# Reshaping a nanobody against a DUF4351 domain-containing protein

Target, from an Actinomycetes DUF4351 domain-containing protein: MAVDTSFFTSPLSEEIRDEGRTEGRTEGRASDVLRLLDRRGIPLSEADRERVTSCKDLDTLTRWFDRAITASSAAEVFLDGGPSGG

Starting nanobody: QVQLQESGGGLVQAGGSLRLSCAVSGSLSSIVLYGWYRQAPGKQREFVASILSGGGTVYRDSVKGRFTISRDNAKNTVYLQMNSLKPEDTAVYYCNALEFDDDYYYDMKDYWGQGTQVTVSS

Here is the predicted structure of the unmutated complex.
């Protein structure tokens, strides 16, 4: 976090920009999951919300988002070990 | 963008029925769900029902079995059939559409109608 990118167009500068874009995407996907479930009317516990907002893995968040499209409950969204159907 | 216009509200006696309509216009290909919300005076807006573009529905517990959300894709209209109305259903009802644009994950966008009043008298 201590790297100052103001002076560089180097490979390190690209890596820091890429991390920022990835962090924005994970925050965005987390927000998408929460908003979708909210607008669908599927209740989330405070623990479930924290699980989503603290997740840094875009693939996991994307999987949760895809499940949130069809899930009937929060439990269906967060199933461990991958759902057998999907 | 997307515009929503509710209609069909009014005054009805307890036990009666109303059908709310939400006419939807604009660029609709990215809408992933529609919903109905309601707000009584002095209370927060609360979820009533939702329908996914693929047809799946969810209802607030207090309206299950009494209310039905549906769509007519040919007319671009979302409906809320409300049966067995109770005084506690009195509220302004709002139609909602949720747009998802996969370009940026902060691009989920809500659209809201201006609301239609439902008043259920005893």
């Amino acid at each position: 976090m201590a790297v100052d990118t103001s002076f560089f167009t180097s490979p390190l500068s690209e890596e820091i920009r890429d991390e920022g874009r990835t962090e924005g995407r994970t925050e965005g996907r987390a927000s998408d999951v929460l908003r979708l479930l909210d607008r669908r009317g599927i209740p989330l516990s405070e623990a479930d919300r924290e699980r989503v907002t603290s997740c840094k893995d875009l693939d996991t968040l994307t999987r949760w988002f895809d499940r949130a499209i069809t899930a009937s409950s929060a439990a269906e969204v967060f199933l461990d070990g991958g759902p057998s159907g999907g | 963008q997307v515009q929503l216009q509710e209609s069909g509200g009014g005054l009805v006696q307890a036990g009666g029925s109303l059908r709310l309509s939400c006419a939807v216009s604009g660029s609709l290909s990215s809408i992933v769900l529609y919903g109905w919300y309601r707000q009584a005076p002095g209370k927060q807006r609360e979820f009533v029902a939702s329908i996914l573009s693929g047809g799946g529905t969810v209802y607030r517990d207090s309206v299950k079995g009494r209310f039905t959300i549906s769509r007519d894709n040919a007319k671009n209209t979302v409906y809320l059939q409300m049966n067995s109305l109770k005084p506690e259903d009195t509220a302004v009802y709002y139609c909602n559409a949720l747009e998802f644009d996969d370009d940026y994950y902060y691009d989920m966008k809500d659209y809201w109608g201006q609301g239609t009043q439902v008043t259920v008298s005893s």

The site is mostly helical. The target's R35, R39 and R40 form a basic patch, while its L36, F65 and I69 offer hydrophobic surface. Numbering is sequential along each chain, not an antibody scheme. All structures and binding effects here are computed, and none is measured.

Each mutant is built on and compared with the reference, the best design so far. Changes are always in the binder.

## CDR3 and the arginine patch

The modeled complex suggests that L52A, F100L and M108L together loosen binding. In CDR2, the small A52 only grazes target R40, where leucine rested. In CDR3, L100 still meets target F65, but L108 loses methionine's contact with target L36. Thinner packing may explain the loss.

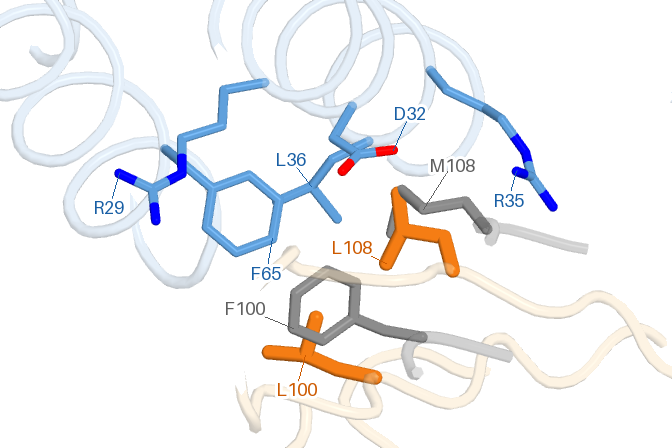
M108L and F100L near target D32, L36 and F65, with old side chains gray, new ones orange and target residues blue. In every panel, a dashed line is a polar contact in that particular model; some don't hold up in repeat predictions, and the text doesn't count them.

In the S50Y, Y105R, K109A and D110R mutant, predicted binding is far weaker than in the reference, and no reliable bound arrangement emerges. D110R puts a positive charge where aspartate forms salt bridges with target R35 and R39. S50Y adds bulk where serine hydrogen-bonds to the backbone of target R40. Repulsion and crowding are both plausible.

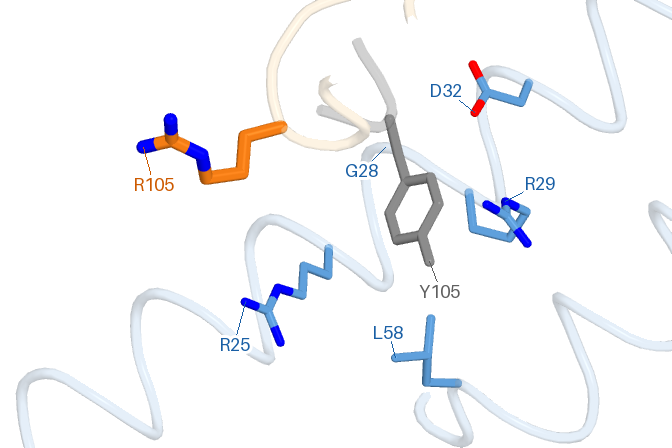
Y105R, overlaid on the reference pose, near target R25, G28 and R29.

## The loops around target L36, F65 and I69

The V32I, L33V, L52A and M108V changes are predicted to help binding. In CDR1, the longer I32 reaches target L36, where valine made no lasting contact, and position 33 switches from target R39 to R40. V108 gives up target L36 but keeps F65, and its backbone hydrogen bond moves from target R35 to D32. A52 again only skims the surface, so L52A can be tolerated. CDR1 may be covering hydrophobic surface that position 108 vacates. This mutant becomes the reference.

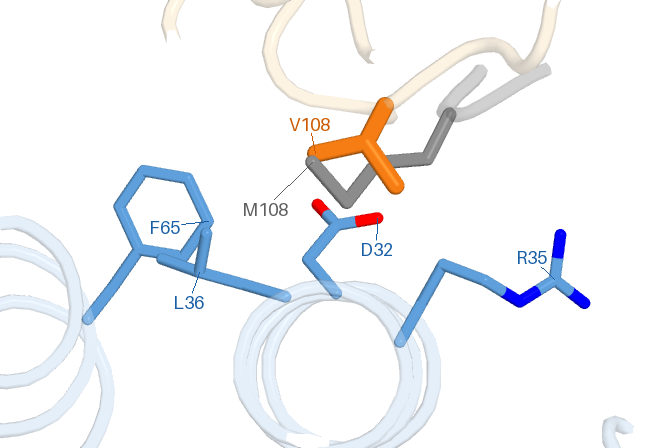
M108V beside target D32, R35, L36 and F65.

Modeling suggests that G54N, D101P and D107P tighten binding. N54 gains contact with target T70, P107 removes a negative charge near target D32, and position 101 stays off the target. Binder I32 now also reaches target I69, and binder Y104 settles against target R29 and T62. Less repulsion and a proline-stiffened CDR3 could both contribute. All three changes join the reference.

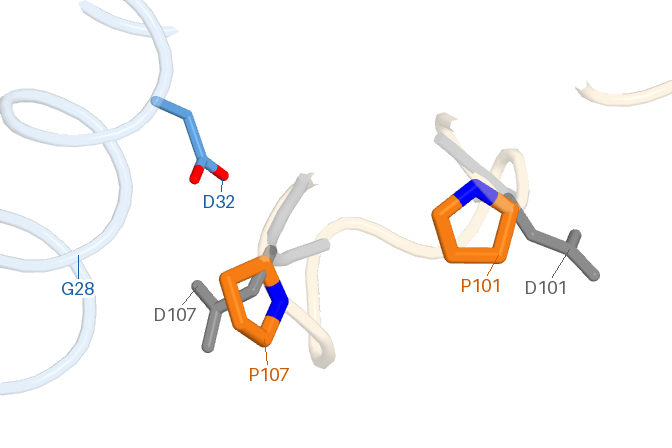
D107P and D101P with target G28 and D32.

In the G56S, Y104V, Y105G and Y106F mutant, predicted binding is about as strong as in the reference, which is kept. V104 loses tyrosine's packing against target R29, T62 and F65 and its hydrogen bonds to R29 and D66. However, G105 takes over the backbone bond to R29, F106 lies against target R25 and G28, and S56 brushes target R40 and T70. Neighbors apparently can compensate for Y104.

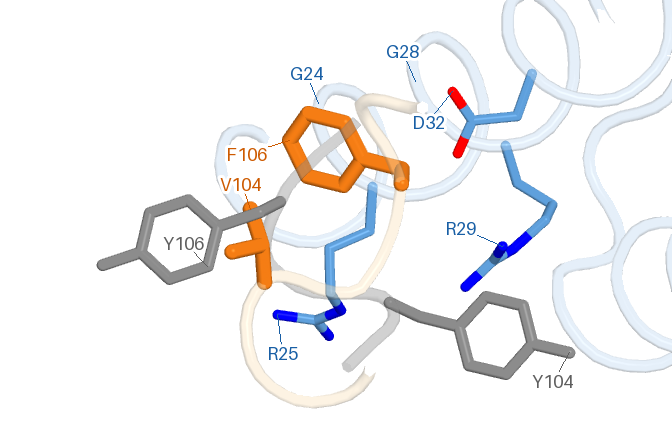
Y104V and Y106F near target R25, G28 and R29, with the reference overlaid on the new pose.

## Facing target R35, R39 and R40

The S53W, Y105S and D110Y changes are predicted to hurt binding severely, leaving the nanobody's placement uncertain. In the reference, S53 only grazes target I69 and Y105 has no stable contact. Losing the D110 salt bridges is a likely cause, though the bulky tryptophan could also interfere.

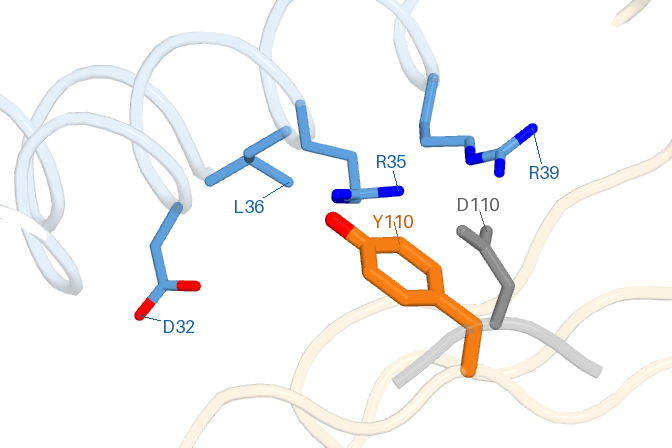
D110Y beside target R35 and R39.

The calculations suggest that L98R, F100Y and P107Y greatly loosen binding, with no dependable complex to inspect. L98 normally lies against target R35, L36 and R39, where an arginine would probably be repelled. The tyrosines add a hydroxyl near target F65 and bulk near target D32.

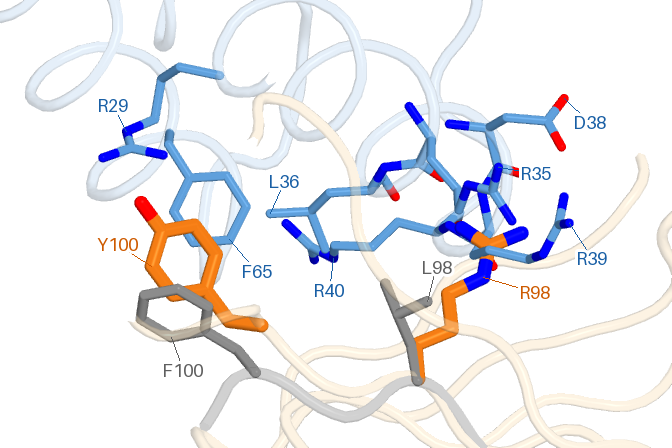
L98R and F100Y, overlaid on the reference pose, near target R35, L36, R39 and F65.

In the S50I, N54Q, Y104F and D110Y mutant, predicted binding is far weaker and the geometry unresolved. The changes remove the hydroxyls at positions that hydrogen-bond to target R40 and D66, along with the charge that pairs with R35 and R39. They also lengthen the side chain at target T70. Their effects cannot be separated.

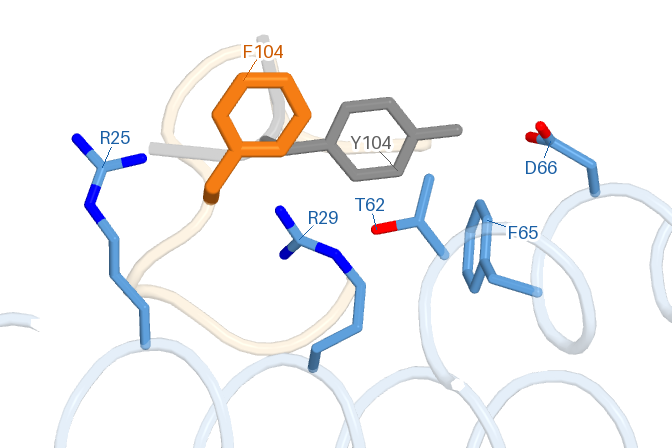
Y104F, overlaid on the reference pose, near target R29, T62, F65 and D66.

The S50R, N96K and F100H changes are expected to hurt binding badly, and the model finds no convincing fit. R50 and K96 would bring positive charges toward target R40 and R39, while H100 offers target F65 a more polar ring. This fits a basic patch that resists cations.

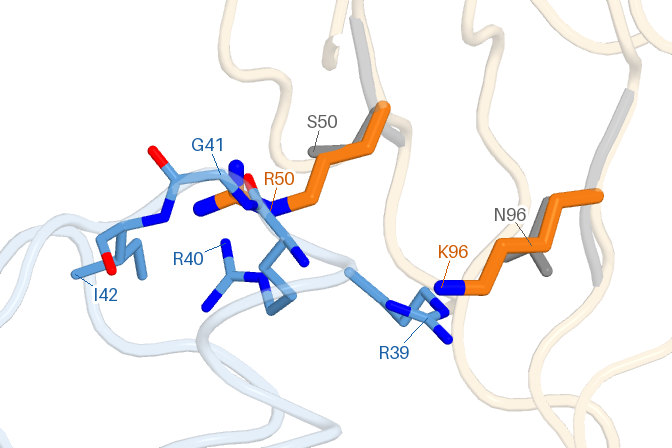
S50R and N96K, overlaid on the reference pose, near target R39, R40 and G41.

## Binder Y104 and the rest of CDR3

The modeled complex suggests that S53A, L98H, Y104F and Y105R loosen binding. H98 gains a hydrogen bond to target R35 but leaves L36. F104 trades tyrosine's contacts for target R25, and binder V108 loses its hold on target D32. Neither A53 nor R105 engages the target. The new contacts seem not to repay the lost ones.

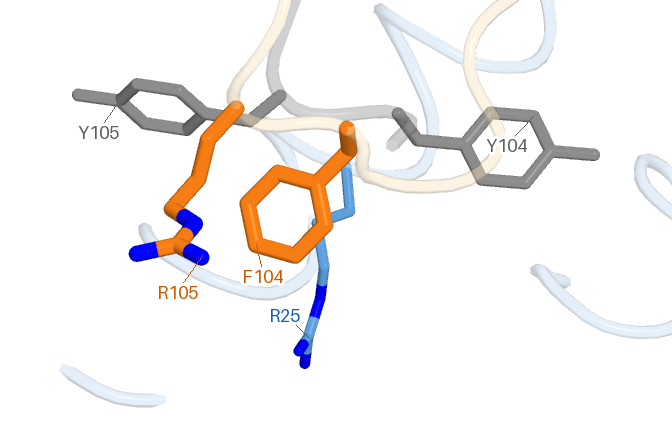
Y104F and Y105R near target R25, with the reference overlaid on the new pose.

In the Y104F, Y106R and D110E mutant, computed binding is far weaker. F104 again leaves tyrosine's site, this time for target L58, suggesting that the hydroxyl's bond to target D66 positions the ring. R106 only brushes target D32, E110 keeps the salt bridges, and binder V108 loses contact with target R35. These contacts do not fully explain so large a drop.

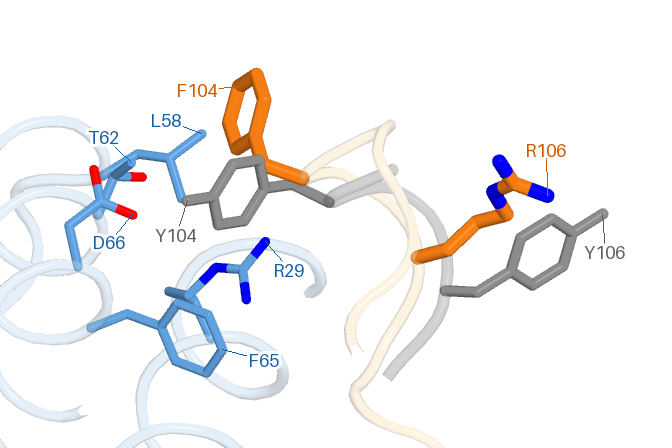
Y104F and Y106R with target R29, L58, F65 and D66.

The V33Y, N54G and Y104P changes are predicted to hurt binding greatly, with no trustworthy pose. Y33 may crowd target R40, G54 has no side chain to offer target T70, and P104 removes the aromatic ring while constraining the backbone.

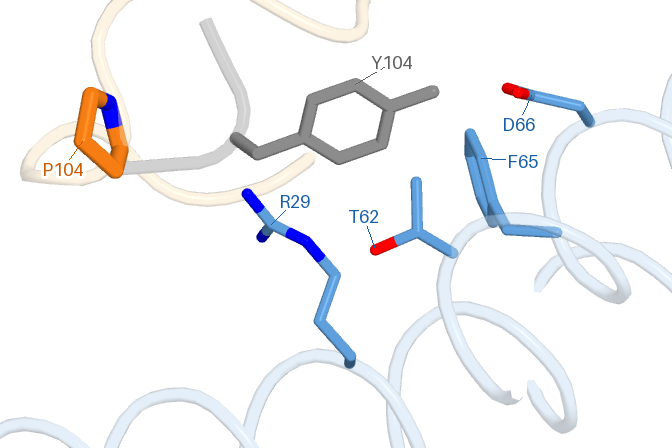
Y104P beside target R29, T62, F65 and D66.

## Across the binding face

The modeled complex suggests that S50I, N54L, F100M and D110E sharply loosen binding. I50 still touches target R40 but loses the hydrogen bond, L54 leaves target T70, and M100 meets target R29 as well as F65. E110 keeps the salt bridge to target R39 but not R35. The whole nanobody shifts, taking its I32 off target L36 and I69, so the original polar contacts may help hold it in register.

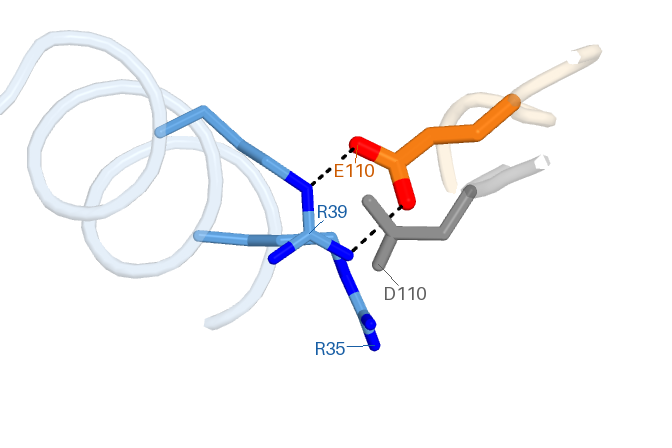
D110E beside target R35 and R39.

In the I32S, A52S, L98F and Y104F mutant, predicted binding is far weaker. The small, polar S32 loses target L36 and I69, F104 moves to target R25, and binder V108 loses target F65. S52 and F98 keep their predecessors' contacts. Lost hydrophobic packing is a likely cause.

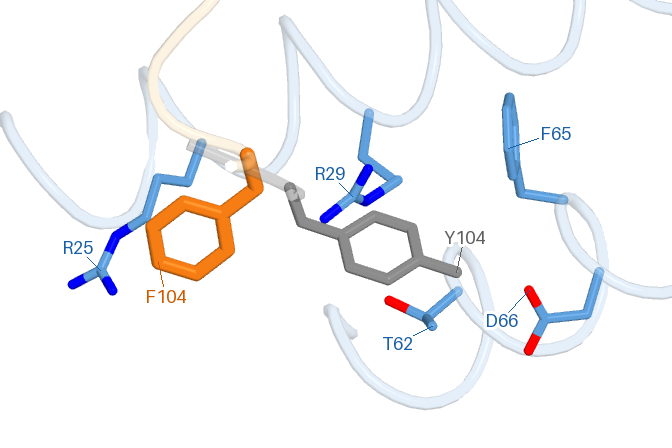
Y104F with target R25, R29, F65 and D66.

The S50E, L98N, P107E and V108R changes are expected to hurt binding severely, and no clear complex forms in the model. N98 and R108 replace nonpolar side chains lying against target R35, and E107 restores a negative charge near target D32. Any attraction between E50 and target R40 appears insufficient.

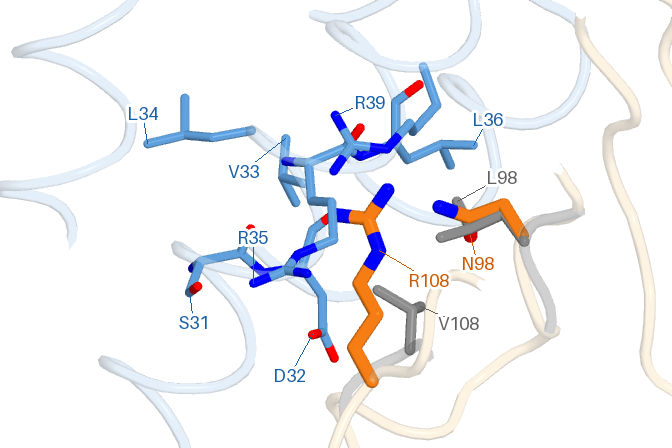
V108R and L98N, overlaid on the reference pose, near target D32, R35, L36 and R39.

Modeling suggests that L98E, F100V, Y104R and Y105F greatly loosen binding, leaving the pose undetermined. V100 offers target F65 less surface, R104 would face target R29, and F105 replaces a residue with no lasting contact. E98 complements the target's arginines in charge, but may serve their aliphatic stems and L36 less well than leucine.

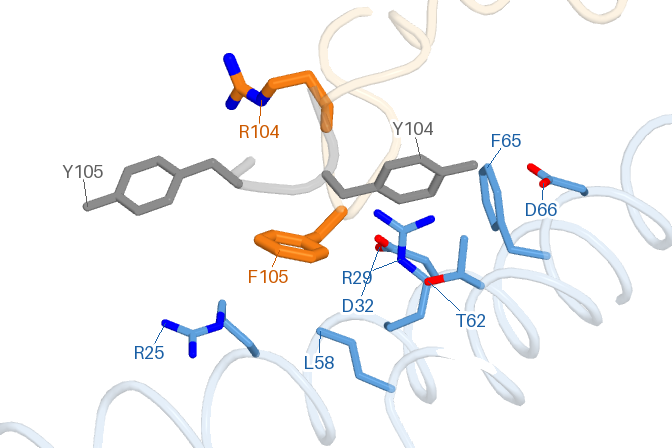
Y104R and Y105F near target R25, R29, F65 and D66.

## What the site asks of a binder

The best design carries V32I, L33V, L52A, G54N, D101P, D107P and M108V, and is predicted to bind far better than the starting nanobody.

Final sequence: QVQLQESGGGLVQAGGSLRLSCAVSGSLSSIIVYGWYRQAPGKQREFVASIASNGGTVYRDSVKGRFTISRDNAKNTVYLQMNSLKPEDTAVYYCNALEFPDDYYYPVKDYWGQGTQVTVSS

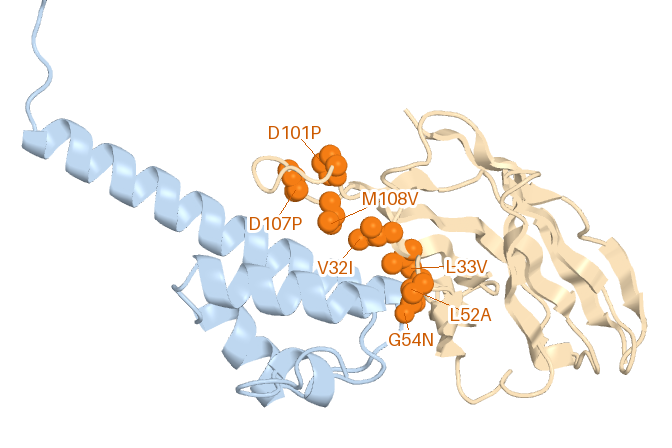
The final complex, with the target pale blue, the binder pale orange and the changed side chains as orange spheres.

The predictions favor a binder with aspartate at 110 to pair with target R35 and R39, and a small hydrogen-bonding serine at 50 against target R40. The binder's framework residues Y37 and F47, never varied, also contact this patch. Nonpolar side chains suit the rest of the core: I32 on target L36 and I69, V33 on R40, L98 on L36 and the arginines, and F100 and V108 on F65. At the edges, binder N54 meets target T70 and Y104 bonds to target D66, although a remodeled loop can do about as well without that tyrosine.

The predictions disfavor positive charge facing the target's arginines, negative charge beside its D32, larger side chains at binder position 50, and polar replacements in the hydrophobic core. Every mutant that replaces D110 fares far worse, even with glutamate. Because changes always come in groups, each preference is an inference from combinations.